# Side-chain swaps in a minibinder against bile acid 7-alpha dehydratase

The target, bile acid 7-alpha dehydratase, has the sequence: MTLIESLEARVRRLEDADAIRRLKARYFTCCDRKDPQGMRDCFAPGLVHIDYGRIGTFDTRDALVDVFTQLGCHPYIVEMHHGVNPAIDVLDDTHARGTWGLHYQMIDTNARTLTQLGAYYDDEYRKVDGEWKIAGTRCVVTSTLSARYEGDAPGVLFAGVQPPAA

The starting minibinder, 76 residues long, is: GYPLKITRKVLSYLINNMFPDKPEAAAELIRLAEDGSPESREEFRRLAEKLMDELPENGFIRTFFVPHGVEVIPDN

This is the structural model for those sequences.
């Protein structure tokens, strides 16, 4: 392998990692901006593994989008997804994995609730037709504070740690 | 405010995933949501809150379903 070929391979791995970071950010943006088709396009077609704990496990992107559309895709569900601390490992030309922290806030203006939530992601990525896609994702909630803000002062509805499933 | 409108398919999926070890309670929650009367909506809330006290890792139902209430709509 020549020096130029070695450098090109290293640059491709850096470009792949950057593309994957952009992919995850696009996923979060689609969630926050209520774009179910954009969310769908972040995932690989066919069989995937999506493990969102209590929300459920999903074997296809359309199954997840169904839940998002009905529960989350409303103007009164005001969400913020901030992915933090990415660690991306590009394994080969078409496979990668990553971990992310999540800082999440949801304001429900209909129910007048606020939820703050911490989590981490364990992700698998696959390059499909030249584009990186999410092929597996597991979200593990590590903290939740939920409160109602109707009335003179907020009342706590829930506070706790959501341990990983065994 | 107004209730969370949800198809039976998605509601059943979520409730059964939240309470895999309590299929009779899960079925009762689904039945109450489908009935939709004021009495059934209150009983849904009461049963959901009881189940949350027993299974605190299921805070999702307390965060979404209890504050809104649930209205079952036809599948598309």
């Amino acid at each position: 392998m020549t020096l130029i070929e070695s450098l090109e391979a290293r640059v491709r791995r850096l470009e792949d990692a950057d593309a994957i970071r952009r992919l995850k950010a696009r996923y979060f943006t689609c969630c926050d901006r209520k774009d179910p088709q954009g969310m769908r396009d972040c995932f690989a077609p066919g069989l995937v593994h999506i493990d969102y704990g209590r929300i459920g496990t999903f074997d296809t992107r359309d199954a997840l989008v169904d839940v998002f559309t009905q529960l989350g895709c409303h103007p009164y569900i005001v969400e913020m997804h901030h992915g933090v601390n990415p660690a991306i490992d590009v394994l080969d030309d078409t496979h990668a994995r990553g971990t992310w922290g999540l800082h999440y806030q949801m304001i429900d203006t209909n129910a007048r609730t606020l939820t703050q939530l911490g989590a981490y992601y364990d992700d698998e990525y696959r390059k499909v037709d030249g584009e990186w896609k999410i092929a597996g994702t597991r979200c593990v909630v590590t903290s939740t504070l939920s409160a109602r803000y109707e009335g003179d002062a907020p009342g706590v509805l829930f506070a706790g740690v959501q341990p990983p499933a065994a | 405010g107004y209730p969370l409108k949800i198809t039976r398919k998605v509601l059943s999926y979520l409730i059964n995933n939240m309470f895999p070890d309590k299929p009779e309670a899960a079925a009762e929650l689904i039945r109450l949501a489908e009935d939709g009367s004021p009495e059934s909506r209150e009983e849904f809330r009461r049963l959901a809150e009881k189940l949350m006290d027993e299974l605190p890792e299921n805070g999702f139902i307390r965060t979404f379903f209890v504050p809104h209430g649930v209205e079952v709509i036809p599948d598309n």

The site joins a strand edge (target I55 to F58), a helical face (target V67, Q70 and L71) and a patch around target Y76, I77, M106, D108 and N110. The binder meets it with its N-terminal segment, helix 1, helix 4 and the loop before helix 4. All structures and effects of sequence changes here are inferred by computation, not measured.

## The N-terminal segment, helix 1 and their neighbours

When G1E+L4F+H68R is introduced into the starting design, predicted binding is weakened. Binder F4 adds target I77 to the L71 contact, and R68 forms a salt bridge with target D108. However, the histidine's hydrogen bond to target N110 disappears, as does G1's faint contact there. The new ion pair does not rescue the combination, and the start remains the current lead.

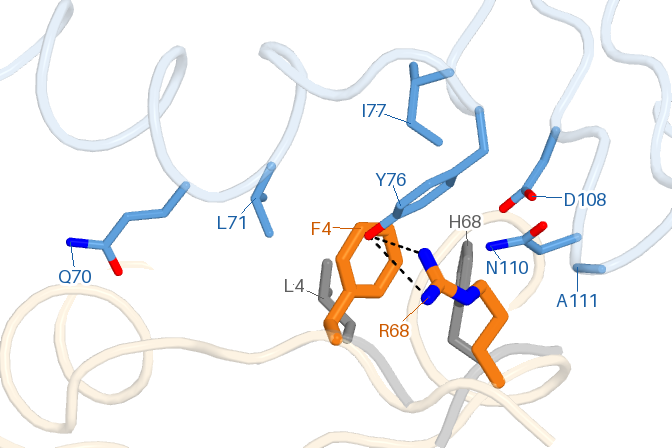
H68R and L4F near target L71, Y76, I77, D108 and N110, with old side chains gray, new ones orange and target residues blue. The close-ups each come from a single predicted structure, whose polar contacts are dashed; the description keeps to bonds found in a majority of the models.

With L14F+N17S+E57Y, predicted binding gets much worse, and the complex cannot be reliably placed. In the lead, binder L14 rests against target I55 and L71, while N17 and E57 only graze the target. A phenyl ring may crowd the leucine's space, but no swap is isolated.

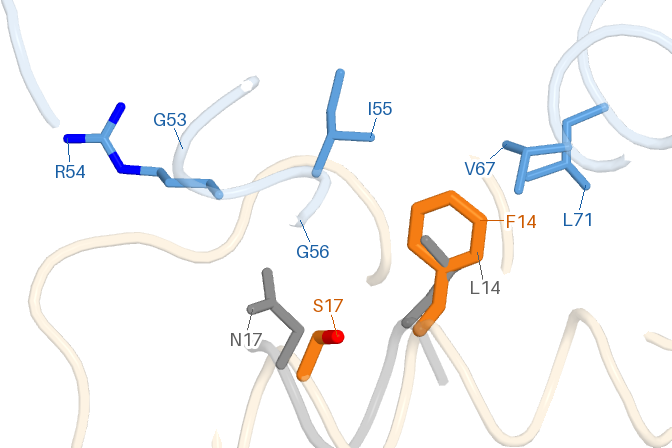
L14F and N17S beside target R54, I55, G56, V67 and L71.

The V10Y variant is set against the current lead, and its computed binding is far inferior, with no dependable arrangement of the chains. Binder V10 fits against target V67 and Q70, where there is probably too little room for tyrosine.

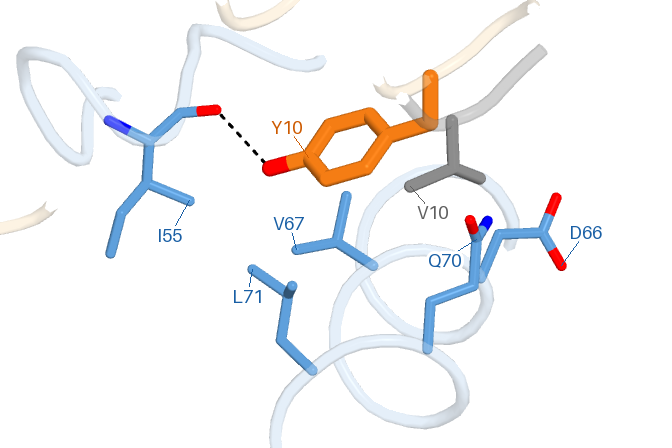
V10Y facing target D66, V67, Q70 and L71.

For V10A+F64T, the computed outcome is strongly negative, again without a trustworthy structure. Both swaps shrink nonpolar side chains: binder V10 on the target helix, and F64 against target I77 and M106. Lost hydrophobic burial at either place could be responsible.

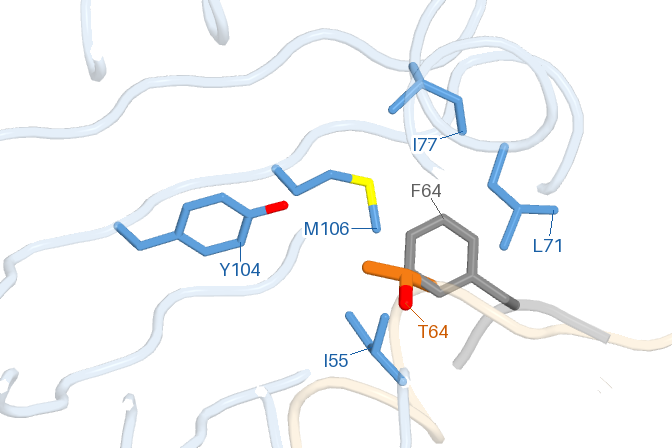
F64T among target L71, I77, Y104 and M106.

Introducing Y2R+Y13T+E57Q weakens predicted binding. Binder Y2 lies against target Y76 and N110, whereas R2 finds no lasting partner. Binder Y13 covers target G56 and F58 and hydrogen-bonds to the T57 backbone, but T13 merely brushes F58, plausibly because it is too short. Binder Q57 stays marginal, and H68 loses target N110.

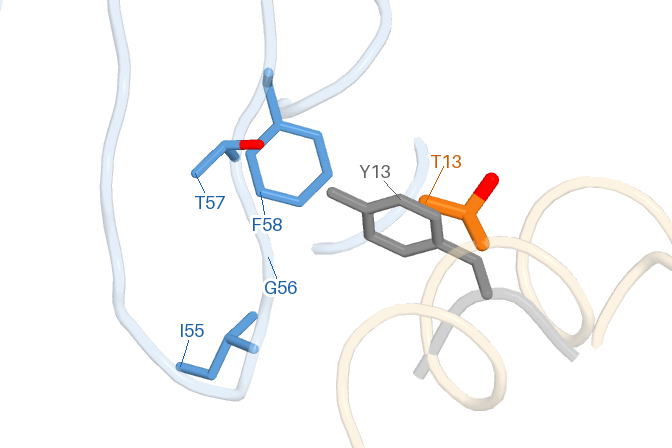
Y13T beside target I55, G56, T57 and F58.

When it comes to Y2S+L4P+I6L, modelled binding gets worse. Binder L6 keeps target L71 and adds Q70, but P4 gives up L71, S2 hardly reaches Y76 or N110, and H68 loses its N110 hydrogen bond. Proline lacks an amide hydrogen and may also disturb the binder's strand.

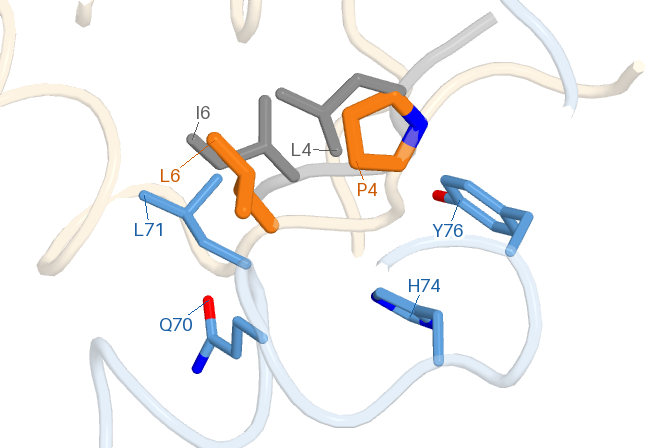
I6L and L4P near target Q70, L71, H74 and Y76.

Against the current lead, I6T is predicted to be inferior. Binder T6 gains a hydrogen bond to target Q70 but abandons L71, and the bond from binder H68 to target N110 goes too. This single swap suggests that covering the leucine is worth more than an added polar contact.

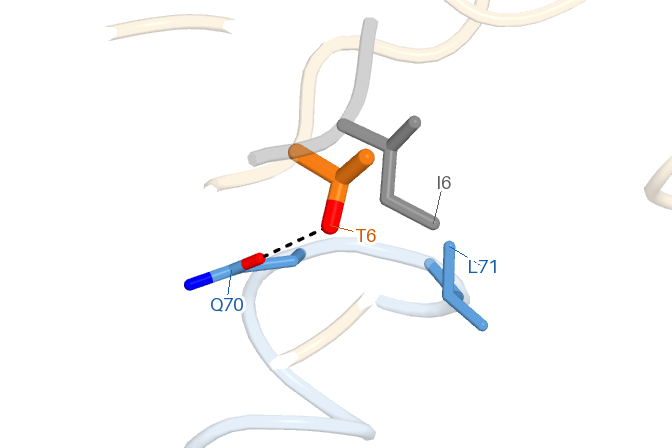
I6T next to target Q70 and L71.

The computed outcome for I6Q+E57H is sharply negative, and no credible complex emerges. Glutamine puts another polar group where binder I6 meets target L71, consistent with the threonine result. The histidine, replacing a glutamate that skims target R54, may also contribute.

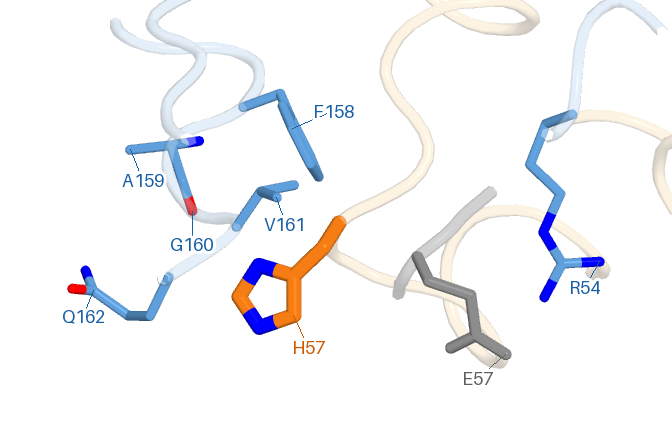
E57H near target R54 and the stretch from F158 to Q162.

## Helix 4 and the flanking loops

When L55N+I61W is introduced, predicted binding is improved, and this design becomes the current lead. Neither original residue holds a persistent target contact. Binder N55 only grazes target R54, but W61 nestles against target I55, V67 and L71 and hydrogen-bonds to the I55 backbone. Tryptophan suits such a spot, offering a broad nonpolar face and an NH donor.

Elsewhere, binder R62 now reaches target F158 and the L157 backbone, and binder T63 meets target T115. Binder L14 leaves target I55 and L71, and binder Y2 leaves target Y76. The tryptophan is the likelier cause of the gain, though it is not tested alone.

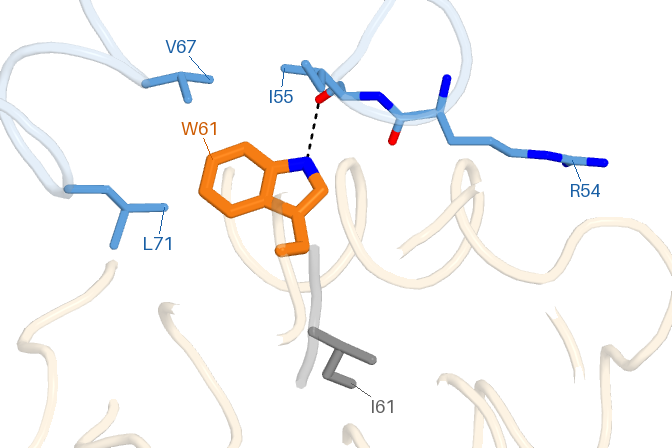
I61W among target R54, I55, V67 and L71.

With Y2E, expected binding gets much worse. Binder position 2 loses target N110, and despite some gains elsewhere, W61 and R62 lose their hydrogen bonds to the target backbone. Repulsion from target D108 is conceivable, but the local contacts do not explain so wide a change.

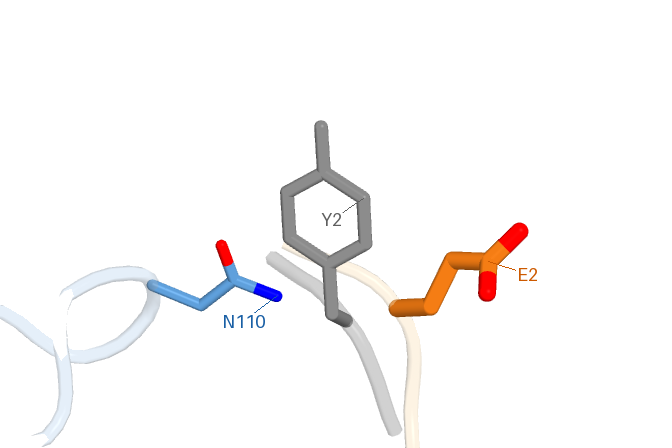
Y2E near target N110.

The R62E+F64K variant is computed to be far inferior to the current lead. Binder E62 no longer holds target L157 or F158, and K64 leaves target I77 and M106. Glutamate cannot donate arginine's hydrogen bond to a backbone carbonyl, and lysine brings charge to a nonpolar patch, so either could be costly.

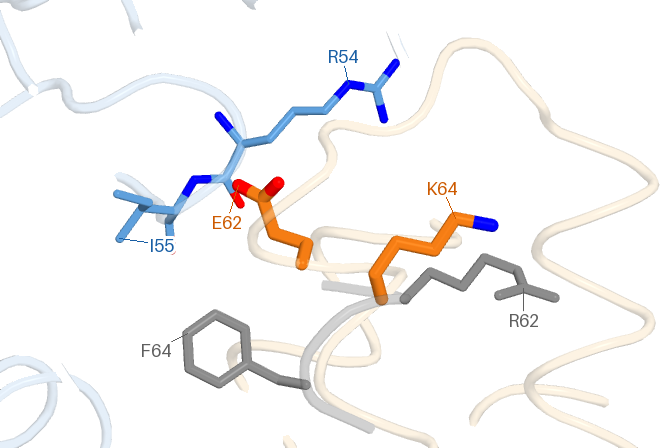
F64K and R62E with target R54 and I55, the old binder laid onto the new pose.

For T63A, the computed outcome is positive, and the swap is carried forward. Binder A63 touches target T115 just as threonine does, while binder V10 loses target V67, so the contacts offer no explanation. Alanine's greater helix propensity may steady helix 4.

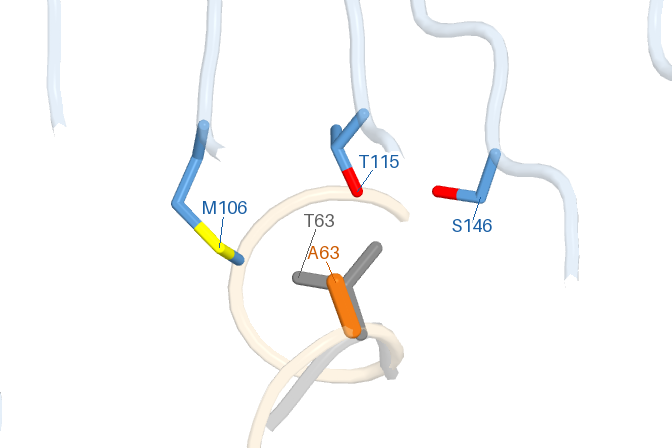
T63A near target M106, T115 and S146.

Introducing V10T+F60S greatly weakens predicted binding. Binder T10 stays against target Q70 and adds a hydrogen bond. Binder S60, however, vacates the place F60 fills among target I55, Y104 and L117, and W61 loses its I55 hydrogen bond and V67 contact. Losing the phenyl ring seems the larger cost, though the swaps are not separated.

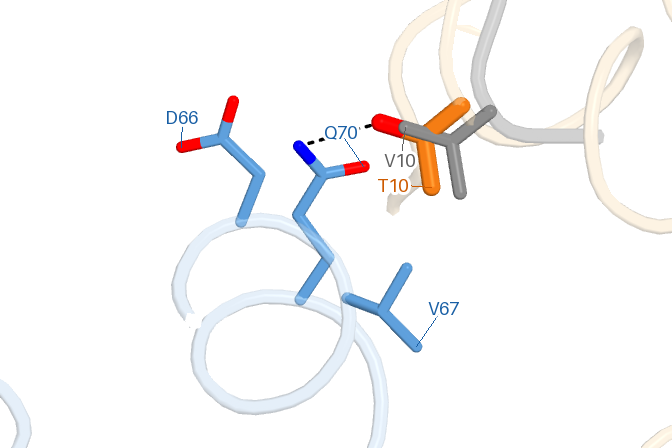
V10T facing target D66, V67 and Q70.

## The target's edge from R54 to F58

When it comes to Y13W+N55I+E57H, modelled binding gets much worse. Binder W13 spreads over target G56, T57, F58 and V67 but lacks tyrosine's hydrogen bond to the T57 backbone. Binder I55 remains peripheral, while H57 forfeits the salt bridge that E57 makes with target R54 in the current lead. Binder N17 also loses its bonds to the target G53 and R54 backbone. Broader coverage apparently cannot replace these polar links.

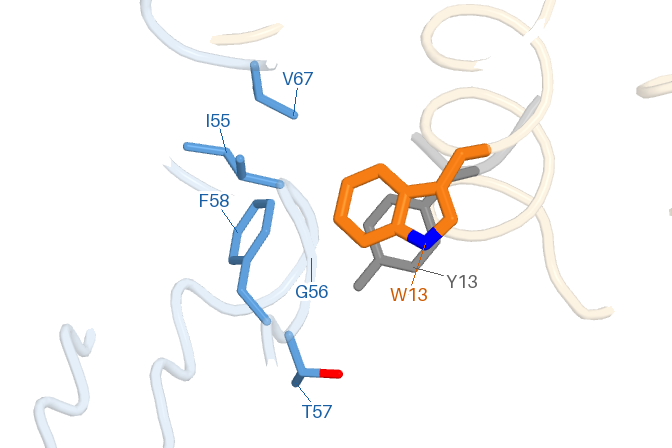
Y13W over target G56, T57, F58 and V67.

Set against the current lead, Y2L+N55D is predicted to be far inferior. Both swaps gain contacts: binder L2 makes a backbone hydrogen bond to target N110, and D55 pairs with target R54. Yet binder E57 no longer lies along R54, W61 loses target V67 and A63 loses target T115. The aspartate may compete with E57 for the arginine, but the cause is uncertain.

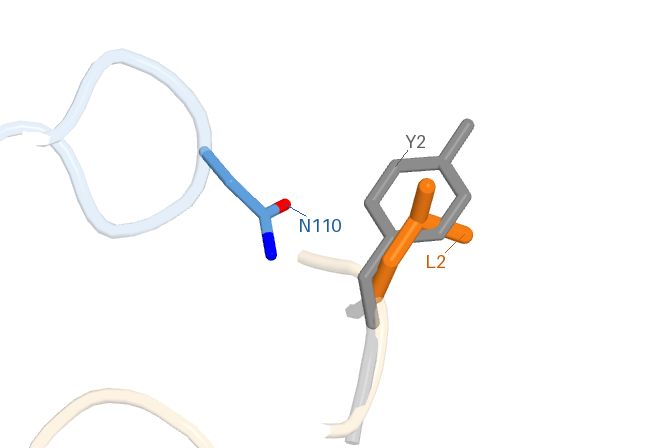
Y2L beside target N110.

The computed outcome for Y2P+Y13H+N17D is positive, and all three swaps are kept. Binder P2 gives up what is by now a faint contact with target N110. The smaller H13 preserves both the target F58 contact and the T57 backbone hydrogen bond. Binder D17 trades asparagine's bonds to target G53 and R54 for contact with G56 and a bond to the T57 backbone, as suits a carboxylate accepting from an amide NH. Binder D21 gains a salt bridge to target R54, binder L14 meets target F58, and binder V10 regains target V67. Better pairing along this edge may explain the gain, but no swap can be credited alone.

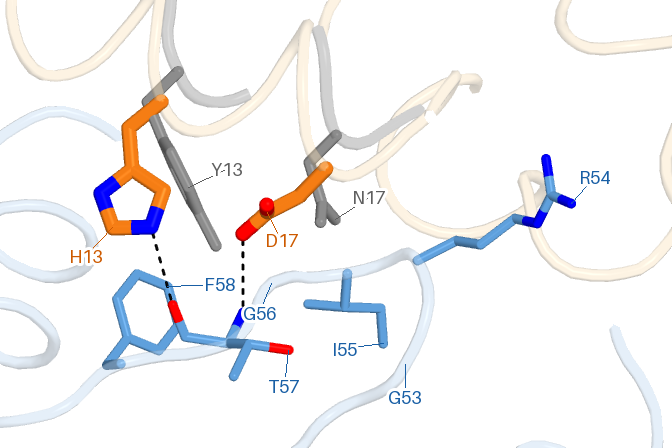
N17D and Y13H along the target from G53 to F58.

## The interface as a whole

This last design is the best overall. It carries Y2P+Y13H+N17D+L55N+I61W+T63A, has a confidently modelled interface and is predicted to bind far better than the start.

Its sequence is: GPPLKITRKVLSHLINDMFPDKPEAAAELIRLAEDGSPESREEFRRLAEKLMDENPENGFWRAFFVPHGVEVIPDN

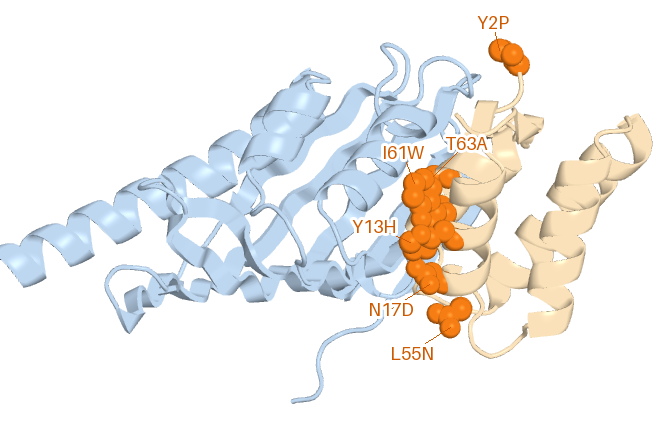
The final complex, with the target pale blue, the binder pale orange and side chains that differ from the start as orange spheres.

The predictions favor an aromatic centre on binder helix 4: F60 against target I55, Y104 and L117, W61 against I55, V67 and L71, and F64 against I77 and M106. Beside these, binder position 63 does better as alanine than threonine. The target helix is best met by aliphatic side chains at binder positions 4, 6 and 14 and a compact valine at 10, with binder T7 hydrogen-bonding to target Q70.

Around this centre, the favored polar contacts run from binder H13 and D17 to the target T57 backbone, D21 and E57 to target R54, R62 to the target L157 backbone, and H68 to target D108. Many of these preferences rest on combined swaps or the final model alone.

The predictions disfavor tyrosine at binder position 10, polar residues at 6, glutamate at 2, and combinations that remove the rings at 60 or 64. They also caution against adding a hydrogen bond or salt bridge at the expense of the nonpolar contacts around it.